The target is dihydroneopterin aldolase from Pseudomonadota, an enzyme of folate biosynthesis. Its binding site spans strands, a short helix and nearby loops, and mixes charged side chains with nonpolar ones.

Target sequence: MTAKNTLSIAPKNNPKIGKRSVIMTEIEVMCSIGLHDFEKQAKQRVLIDLEVALDPDNEPNSDNVDDTLDYDKIREGVIAIATDRHHDLQETLARRILDCILAMKDVVGVIVMTSKPDVYPDCRSVSYRISAGDI

The starting design is a minibinder of 78 residues that meets the site with two helices: GNLEEKQKKLLKRREKLSQKAYEVYRIIRKLERKLRKKGGESEILKKKLEIYKKKYAPIKKKIKAVYQELKELEKEMQ

Structure prediction before any mutation:
């Protein structure tokens, strides 16, 4: 009877953490991306948004940077992937970013969104969003 | 040919405008962060932010217009 034991032991002042995430918004990169031949010849802006879900049971044990996810490594990895080659599709770029972040320690889920803000006069942007894992 | 030369000029123009948009947008984001640190209570930062937003909007509009011109030209070249 897990419910009986947990109710008798659960601290009233220590909430059970439901979800934890790191959010990085609008990482701006000049990318070679798109299906049009003219998109293959010149770079354009891409904005990248991330939500990275972390294991709720692995909160930092101390106020120490070594106990938490390194935001610099996320940013550097994203920029490296976005700039290492031409991508025909936002889907391919987004999937490569997703796979990279999912491989990081303590990551249990990821949402990645890429946006092309400089296409079509009648759109603010064209975005693709993909998610995987517990998020 | 003549179409390829026009394409090259449009590509250079769009890339130059895109680099400008990239730089101006980073300034806008920096000003937004500073304003958030002050709880939105700086009239100087608000005014600077509006100046750069007014600079940014027409650059984006030009980039999108050149994108449309490149799409039309691509159809003619095929």

The binder's first helix runs past the target's Phe38, Gln41 and Ala42 toward Arg45, Met30 and the acidic Glu26 and Glu28. The second follows the target's loop from Pro117 to Arg124 and reaches its His36 and Phe38. All structures and outcomes here come from a computational model, so they are plausible predictions that no measurement has confirmed. Each trial makes its substitutions in the best binder so far, called the baseline.

What happens on changing Ser18 to Tyr and Arg26 to His in the first helix, with Leu70 to Val in the second? The variant scores far below the baseline, and the model cannot place it reliably. In the baseline, Ser18 only grazes the target, Arg26 makes a salt bridge and a backbone hydrogen bond with the target's Glu28, and Leu70 rests on the target's Phe38. Crowding, a lost charge pair and poorer packing could each contribute.

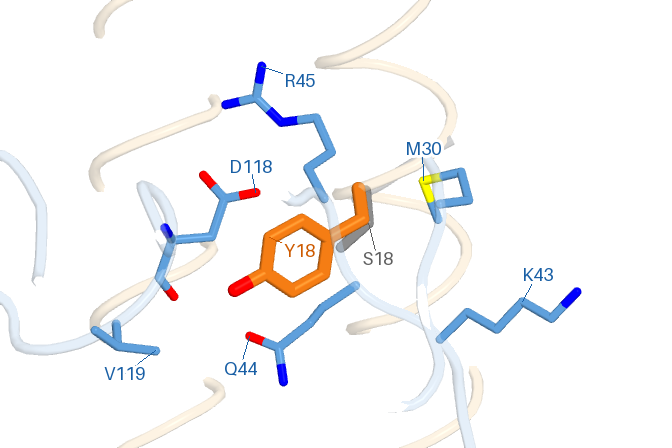
Ser18 to Tyr, overlaid on the baseline's pose, with the old side chain gray, the new one orange and target residues, including Met30, Arg45 and Asp118, blue. Only one of the repeated predictions is pictured each time, with dashes for its possible hydrogen bonds; the description keeps to bonds found in a majority of the models.

How does Tyr22 to Phe, in the first helix, fare? It is predicted to improve binding and becomes the baseline. Both rings lie against the target's Glu28, Val29, Met30 and Arg45, while elsewhere the binder's Lys64 loses a hydrogen bond to the backbone of the target's Arg124. The tyrosine hydroxyl has no hydrogen bond to the target, so removing it may spare the cost of burying an unpaired polar group.

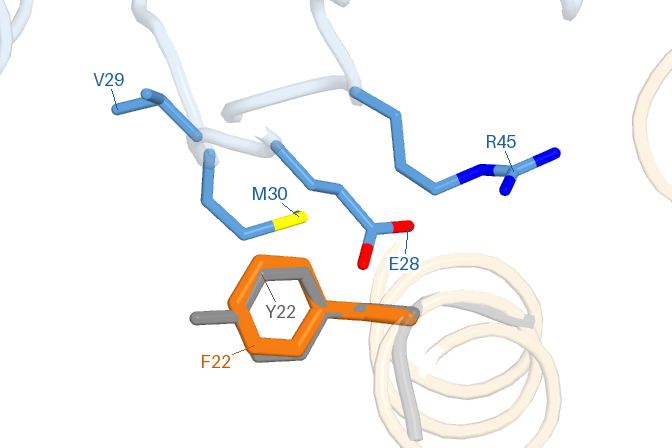
Tyr22 to Phe beside the target's Glu28, Val29, Met30 and Arg45.

What does Tyr56 to His do in the second helix? It ranks far lower, leaving no dependable structure for the complex. Tyr56 both leans on the target's Arg45 and hydrogen bonds to it. Histidine is also aromatic and polar, but is probably too short to do the same job.

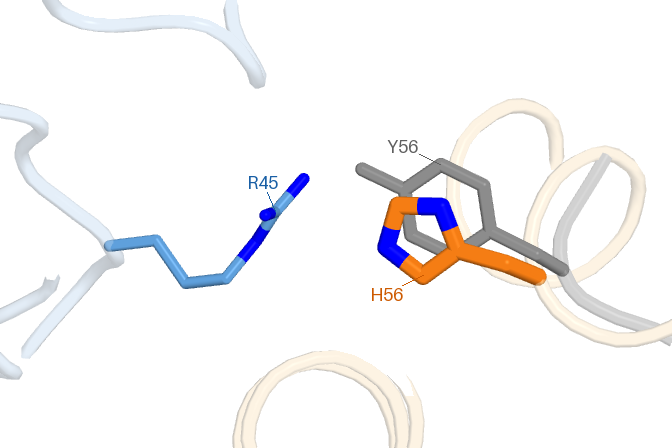
Tyr56 to His next to the target's Arg45.

Farther along that helix, what is the effect of Lys71 to Tyr? It is predicted to be harmless but brings no gain, so the baseline stays. Tyrosine touches the target's His36 and Phe38 just as lysine does. The binder's Lys64 regains its bond to the target's Arg124, and the binder's Gln68 meets the target's Pro121, showing that added contacts need not raise a design's rank.

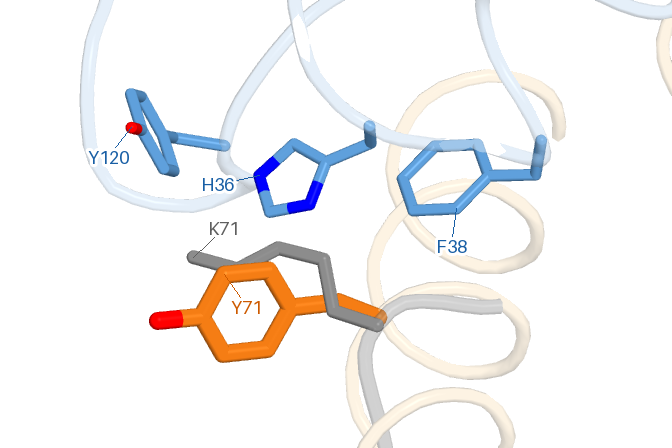
Lys71 to Tyr with the target's His36, Phe38 and Tyr120.

How does Tyr67 to Val, a turn earlier, compare? It is predicted to impair binding severely, and the binder's placement becomes uncertain. Tyr67 lies against the target's Phe38 and Val119, linking the short helix to the loop. Valine is nonpolar but much shorter and less suited to a helix, so it probably cannot sustain that link.

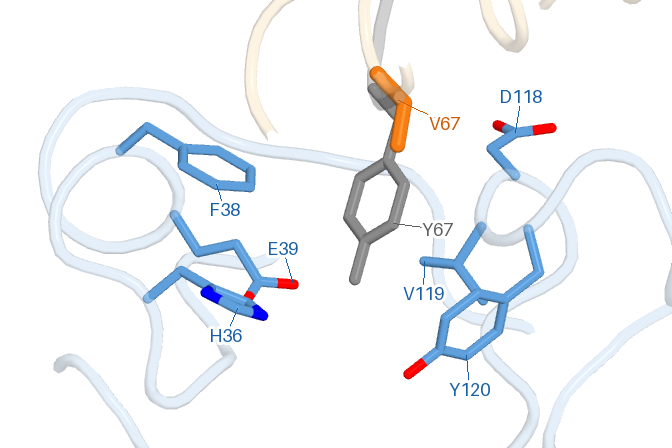
Tyr67 to Val, overlaid on the baseline's pose, near the target's Phe38, Glu39 and Val119.

What follows from Leu11 to Glu in the first helix? The design falls far below the baseline, with no trustworthy bound arrangement. Leu11 nestles against the target's Phe38 and Gln41. Glutamate would put a negative charge against that aromatic ring, where shedding its water is likely to be costly.

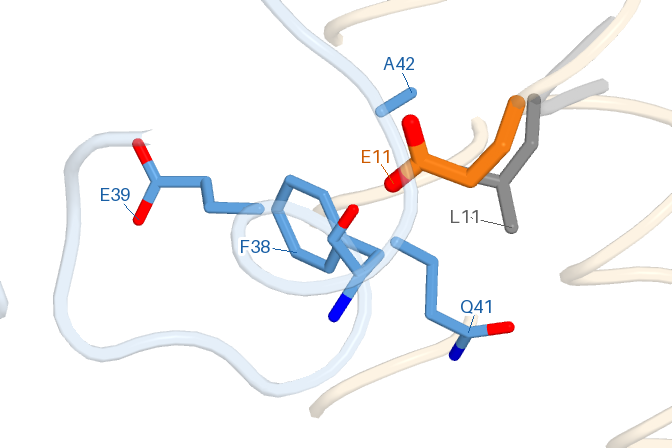
Leu11 to Glu, overlaid on the baseline's pose, near the target's Phe38, Gln41 and Ala42.

Where does Tyr67 to Thr leave the design? It is far inferior by the score, and the model settles on no clear complex. Threonine retains a hydroxyl but lacks the ring that reaches the target's Phe38 and Val119. Since it shares valine's short, branched shape, shape seems to matter more here than polarity.

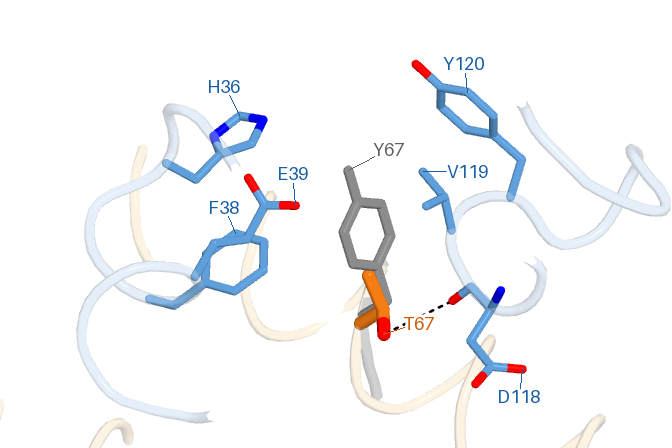
Tyr67 to Thr among the target's Phe38, Glu39, Val119 and Tyr120.

What comes of Lys60 to Val in the second helix? This substitution scores above the baseline and is carried forward. Lys60 contacts the target's Pro117 but holds its positive charge near the target's Arg45. Valine only brushes this area, so relief of repulsion is the likely benefit. The binder's Lys64 also gains contact with the target's Val119 and a hydrogen bond to its Tyr120 backbone, while the binder's Gln68 reaches the target's Pro121.

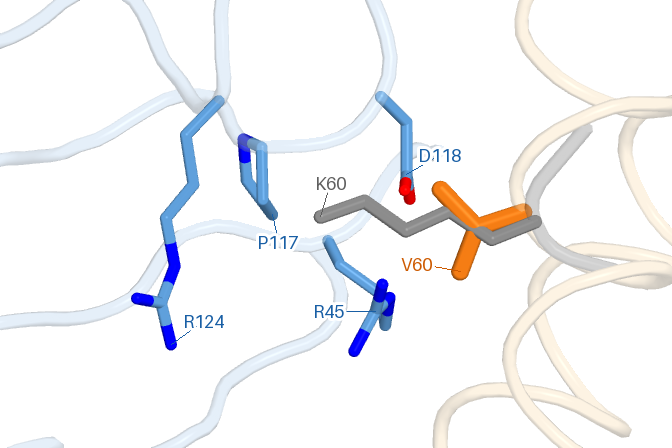
Lys60 to Val facing the target's Arg45, Pro117, Asp118 and Arg124.

How do Gln7 to Met and Ala21 to Gly in the first helix combine with Leu70 to Phe in the second? Together they are predicted to be very harmful, and no reliable placement emerges. In the baseline, Gln7 skims the target's Phe38 and Gln41, Ala21 touches its Arg45, and Leu70 touches its Phe38. Glycine may loosen the helix and phenylalanine may crowd the interface, but the trial cannot separate the causes.

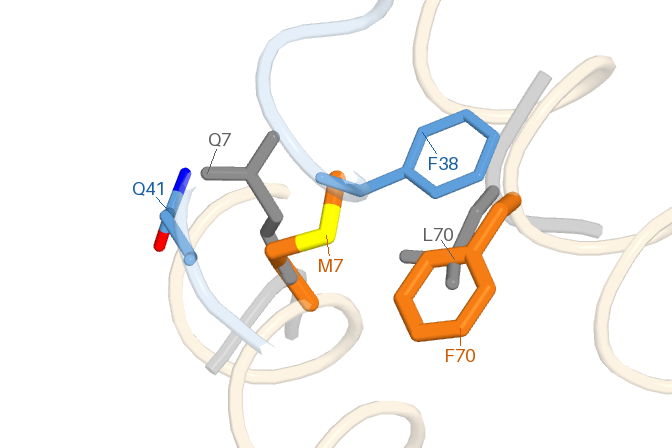
Leu70 to Phe and Gln7 to Met around the target's Phe38 and Gln41.

What about Ala21 to Tyr on its own? It ranks much lower, with the binder's position unresolved. Alanine's methyl group sits directly against the target's Arg45, which the binder's Phe22 and Tyr56 also flank. There is probably no room for another ring.

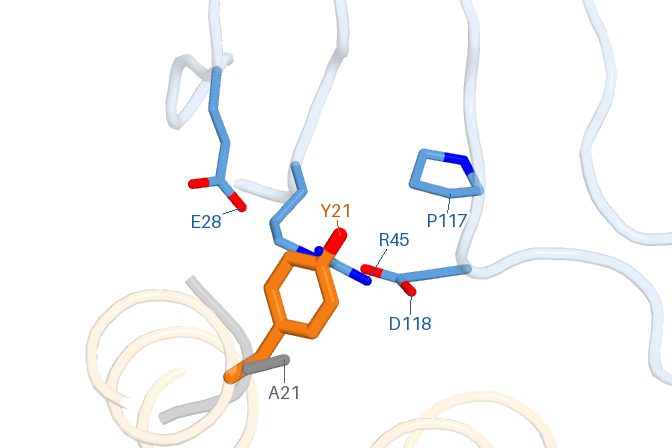
Ala21 to Tyr, overlaid on the baseline's pose, near the target's Glu28, Arg45, Pro117 and Asp118.

How does the design respond to Lys64 to Trp in the second helix? Predicted binding is greatly impaired, and the complex is too uncertain to read new contacts from. Lys64 stretches along the target's loop from Asp118 to Pro121 and hydrogen bonds to the backbone of its Tyr120 and Cys123. A bulky, rigid indole seems a poor replacement for a slender chain with an amino group at its tip.

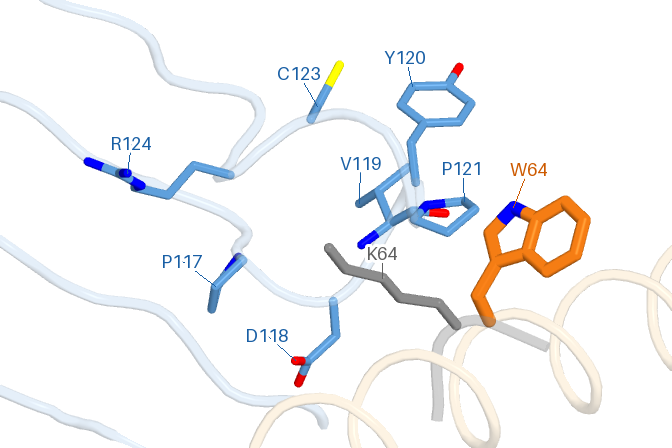
Lys64 to Trp at the target's loop, including Asp118, Tyr120, Pro121 and Cys123.

What is the result of Phe22 to Gln? The variant scores far below the baseline. Glutamine still meets the target's Glu28, Met30 and Arg45 but not its Val29, and the binder's Arg26 loses its hydrogen bond to the Glu28 backbone. New contacts from the binder's Gln7 and Leu11 to the target's Gln41 and Ala42, respectively, do not compensate. With phenylalanine outranking both tyrosine and glutamine, this spot appears to prefer a nonpolar ring.

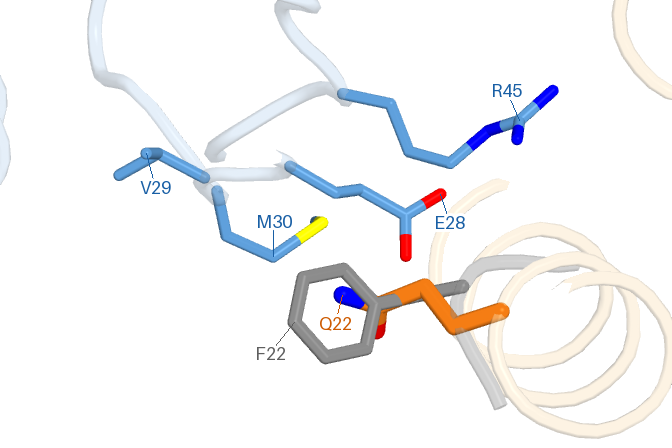
Phe22 to Gln against the target's Glu28, Val29, Met30 and Arg45.

Where does Lys71 to Val rank? It comes out about level with the baseline and is not kept. Valine maintains lysine's contact with the target's Phe38. Lysine, tyrosine and valine all perform similarly, which suggests that this position asks for no particular chemistry.

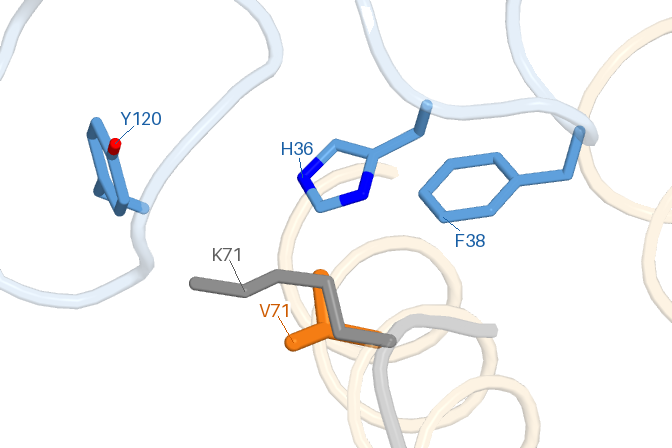
Lys71 to Val beside the target's His36, Phe38 and Tyr120.

What does Leu11 to Ile do? It is predicted to be helpful and joins the baseline. Isoleucine touches the same target residues, Phe38 and Gln41, while the binder's Arg14 gains a hydrogen bond to the target's Gln44. Moving the side chain's branch may give a closer fit while preserving the nonpolar character that glutamate lacks.

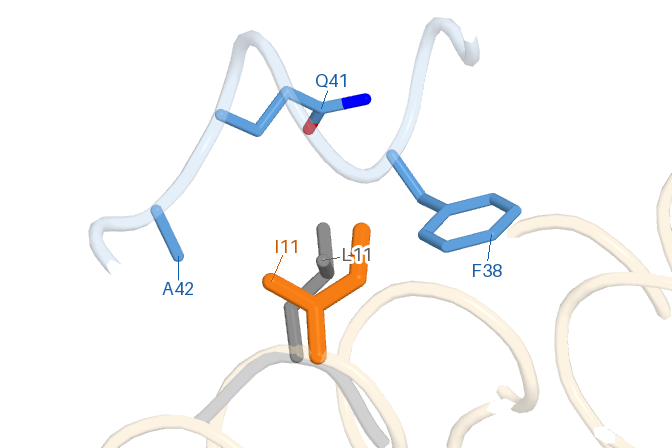
Leu11 to Ile with the target's Phe38, Gln41 and Ala42.

What happens with Gln7 to Asn, Ile11 to Met and Leu70 to Val together? The combination is far inferior by the score. Asn7 makes no lasting contact where glutamine makes only a faint one, and Met11 and Val70 keep their predecessors' partners, including the target's Phe38. The main losses lie elsewhere: the binder's Arg14 lets go of the target's Asp118 backbone, and the binder's Arg26 loses its salt bridge and hydrogen bond to the target's Glu28. The binder may have shifted, though no single substitution can be blamed.

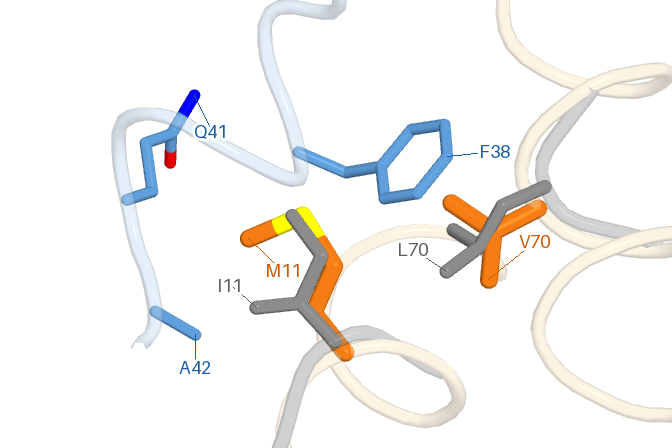
Ile11 to Met and Leu70 to Val near the target's Phe38, Gln41 and Ala42.

How do Arg14 to Phe, Tyr25 to Ser and Arg26 to Gln, all in the first helix, fare? They rank higher, and all three enter the baseline. Phe14 trades arginine's hydrogen bonds to the target's Gln44 and Asp118 for packing against its Ala42 and Gln44. Ser25 and Gln26 each hydrogen bond to the target's Glu28, giving up the tyrosine's bond to its Glu26 and the arginine's salt bridge. The binder's Arg29 now pairs with Glu28 instead, and the binder's Tyr67 gains a hydrogen bond to the target's Glu39. The credit belongs to the set as a whole.

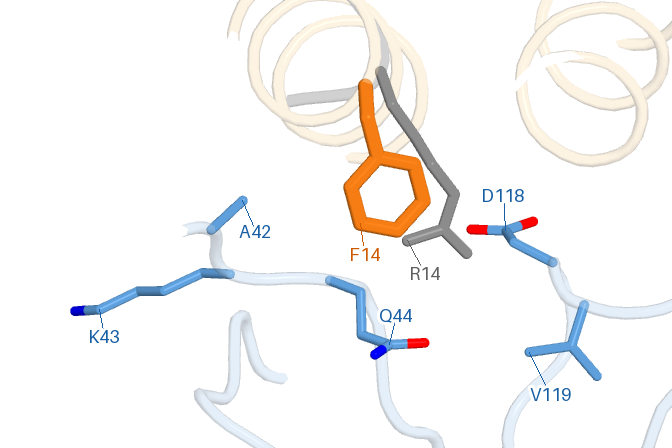
Arg14 to Phe alongside the target's Ala42, Gln44 and Asp118.

In the same helix, what is the effect of Phe14 to Lys, Glu15 to Gln and Glu23 to Asp? They are predicted to impair binding. Lys14 scarcely reaches the target's Gln44 and loses the ring's contact with its Ala42. Gln15 stays against Ala42 and adds a hydrogen bond to the target's Lys43 backbone, while binder position 23 has no stable contact either way. Lost packing at position 14 is a plausible cause, but it is not tested alone.

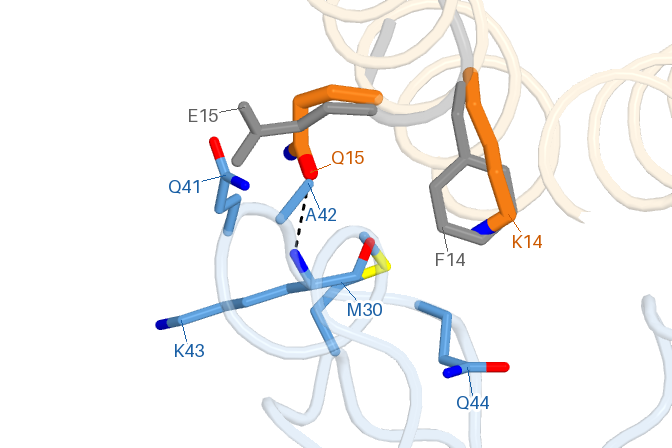
Phe14 to Lys and Glu15 to Gln by the target's Ala42, Lys43 and Gln44.

How does Tyr67 to Pro compare? It scores below the baseline. Proline still touches the target's Phe38 and Val119 but loses its Glu39, and the binder's Lys64 and Gln68 lose hydrogen bonds to the target's loop backbone. Proline tends to distort helices, which may explain these neighboring losses. The drop is milder than with valine or threonine, although those are judged against an earlier baseline.

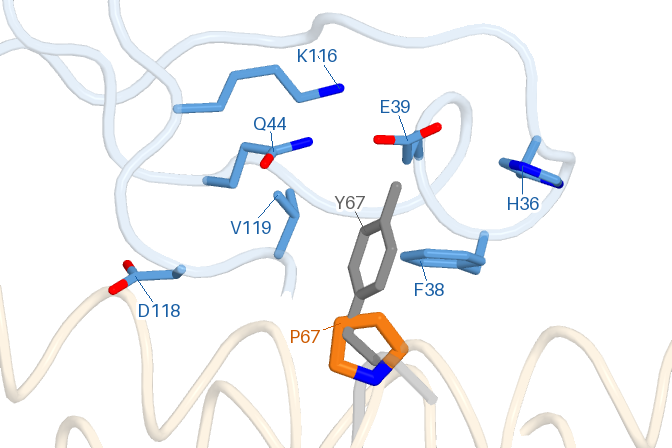
Tyr67 to Pro near the target's Phe38, Glu39 and Val119.

What does Lys38 to Ala do at the end of the binder's first helix? Predicted binding is essentially unchanged, and the baseline stands. Neither side chain makes steady contact with the target, so a neutral result is reasonable. An added contact between the binder's Lys64 and the target's Val119 makes no evident difference.

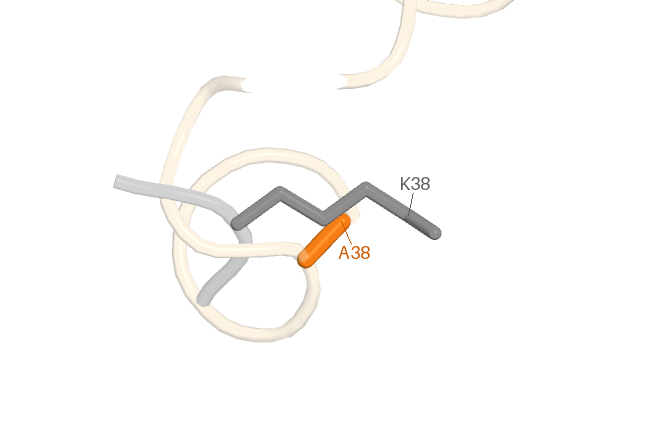
Lys38 to Ala in the binder, with no target residue near enough to show.

The best design overall carries Leu11 to Ile, Arg14 to Phe, Tyr22 to Phe, Tyr25 to Ser, Arg26 to Gln and Lys60 to Val. It ranks far higher than the starting design, and its interface is predicted with confidence.

Final sequence: GNLEEKQKKLIKRFEKLSQKAFEVSQIIRKLERKLRKKGGESEILKKKLEIYKKKYAPIVKKIKAVYQELKELEKEMQ

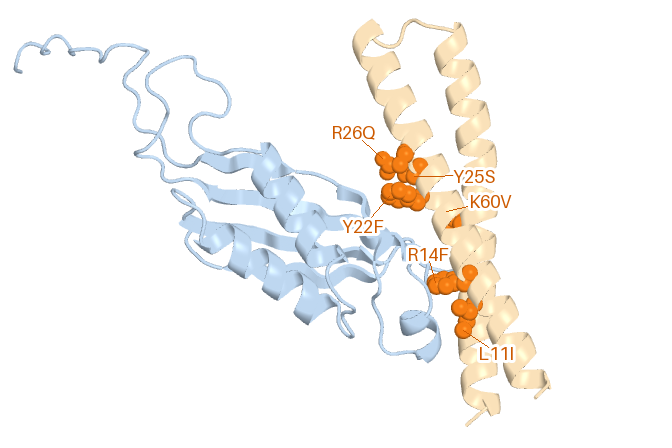
The whole final complex, with the target pale blue, the binder pale orange and the side chains that differ from the start as orange spheres.

The predictions favor a binder that covers this target's nonpolar patches with well-fitted side chains: isoleucine at position 11 against the target's Phe38, phenylalanine at 22 beside its Met30, and tyrosine at 67 spanning its Phe38 and Val119. Around the target's Arg45, they favor a small alanine at binder position 21, a hydrogen-bonding tyrosine at 56 and an uncharged residue such as valine at 60. Lysine at 64 suits the backbone of the target's loop. The binder's Phe14, Ser25 and Gln26 are favored as a group, with the ring on the target's Ala42 and Gln44 and the polar pair joining the binder's Arg29 at the target's Glu28.

Binder positions 38 and 71 tolerate the substitutions tried, while Leu70 is changed only in losing combinations, so its own importance is unsettled. The predictions argue against a negative charge at 11, a positive one at 60, a polar side chain at 22, bulky rings at 21 or 64, and shorter replacements for the tyrosines at 56 and 67.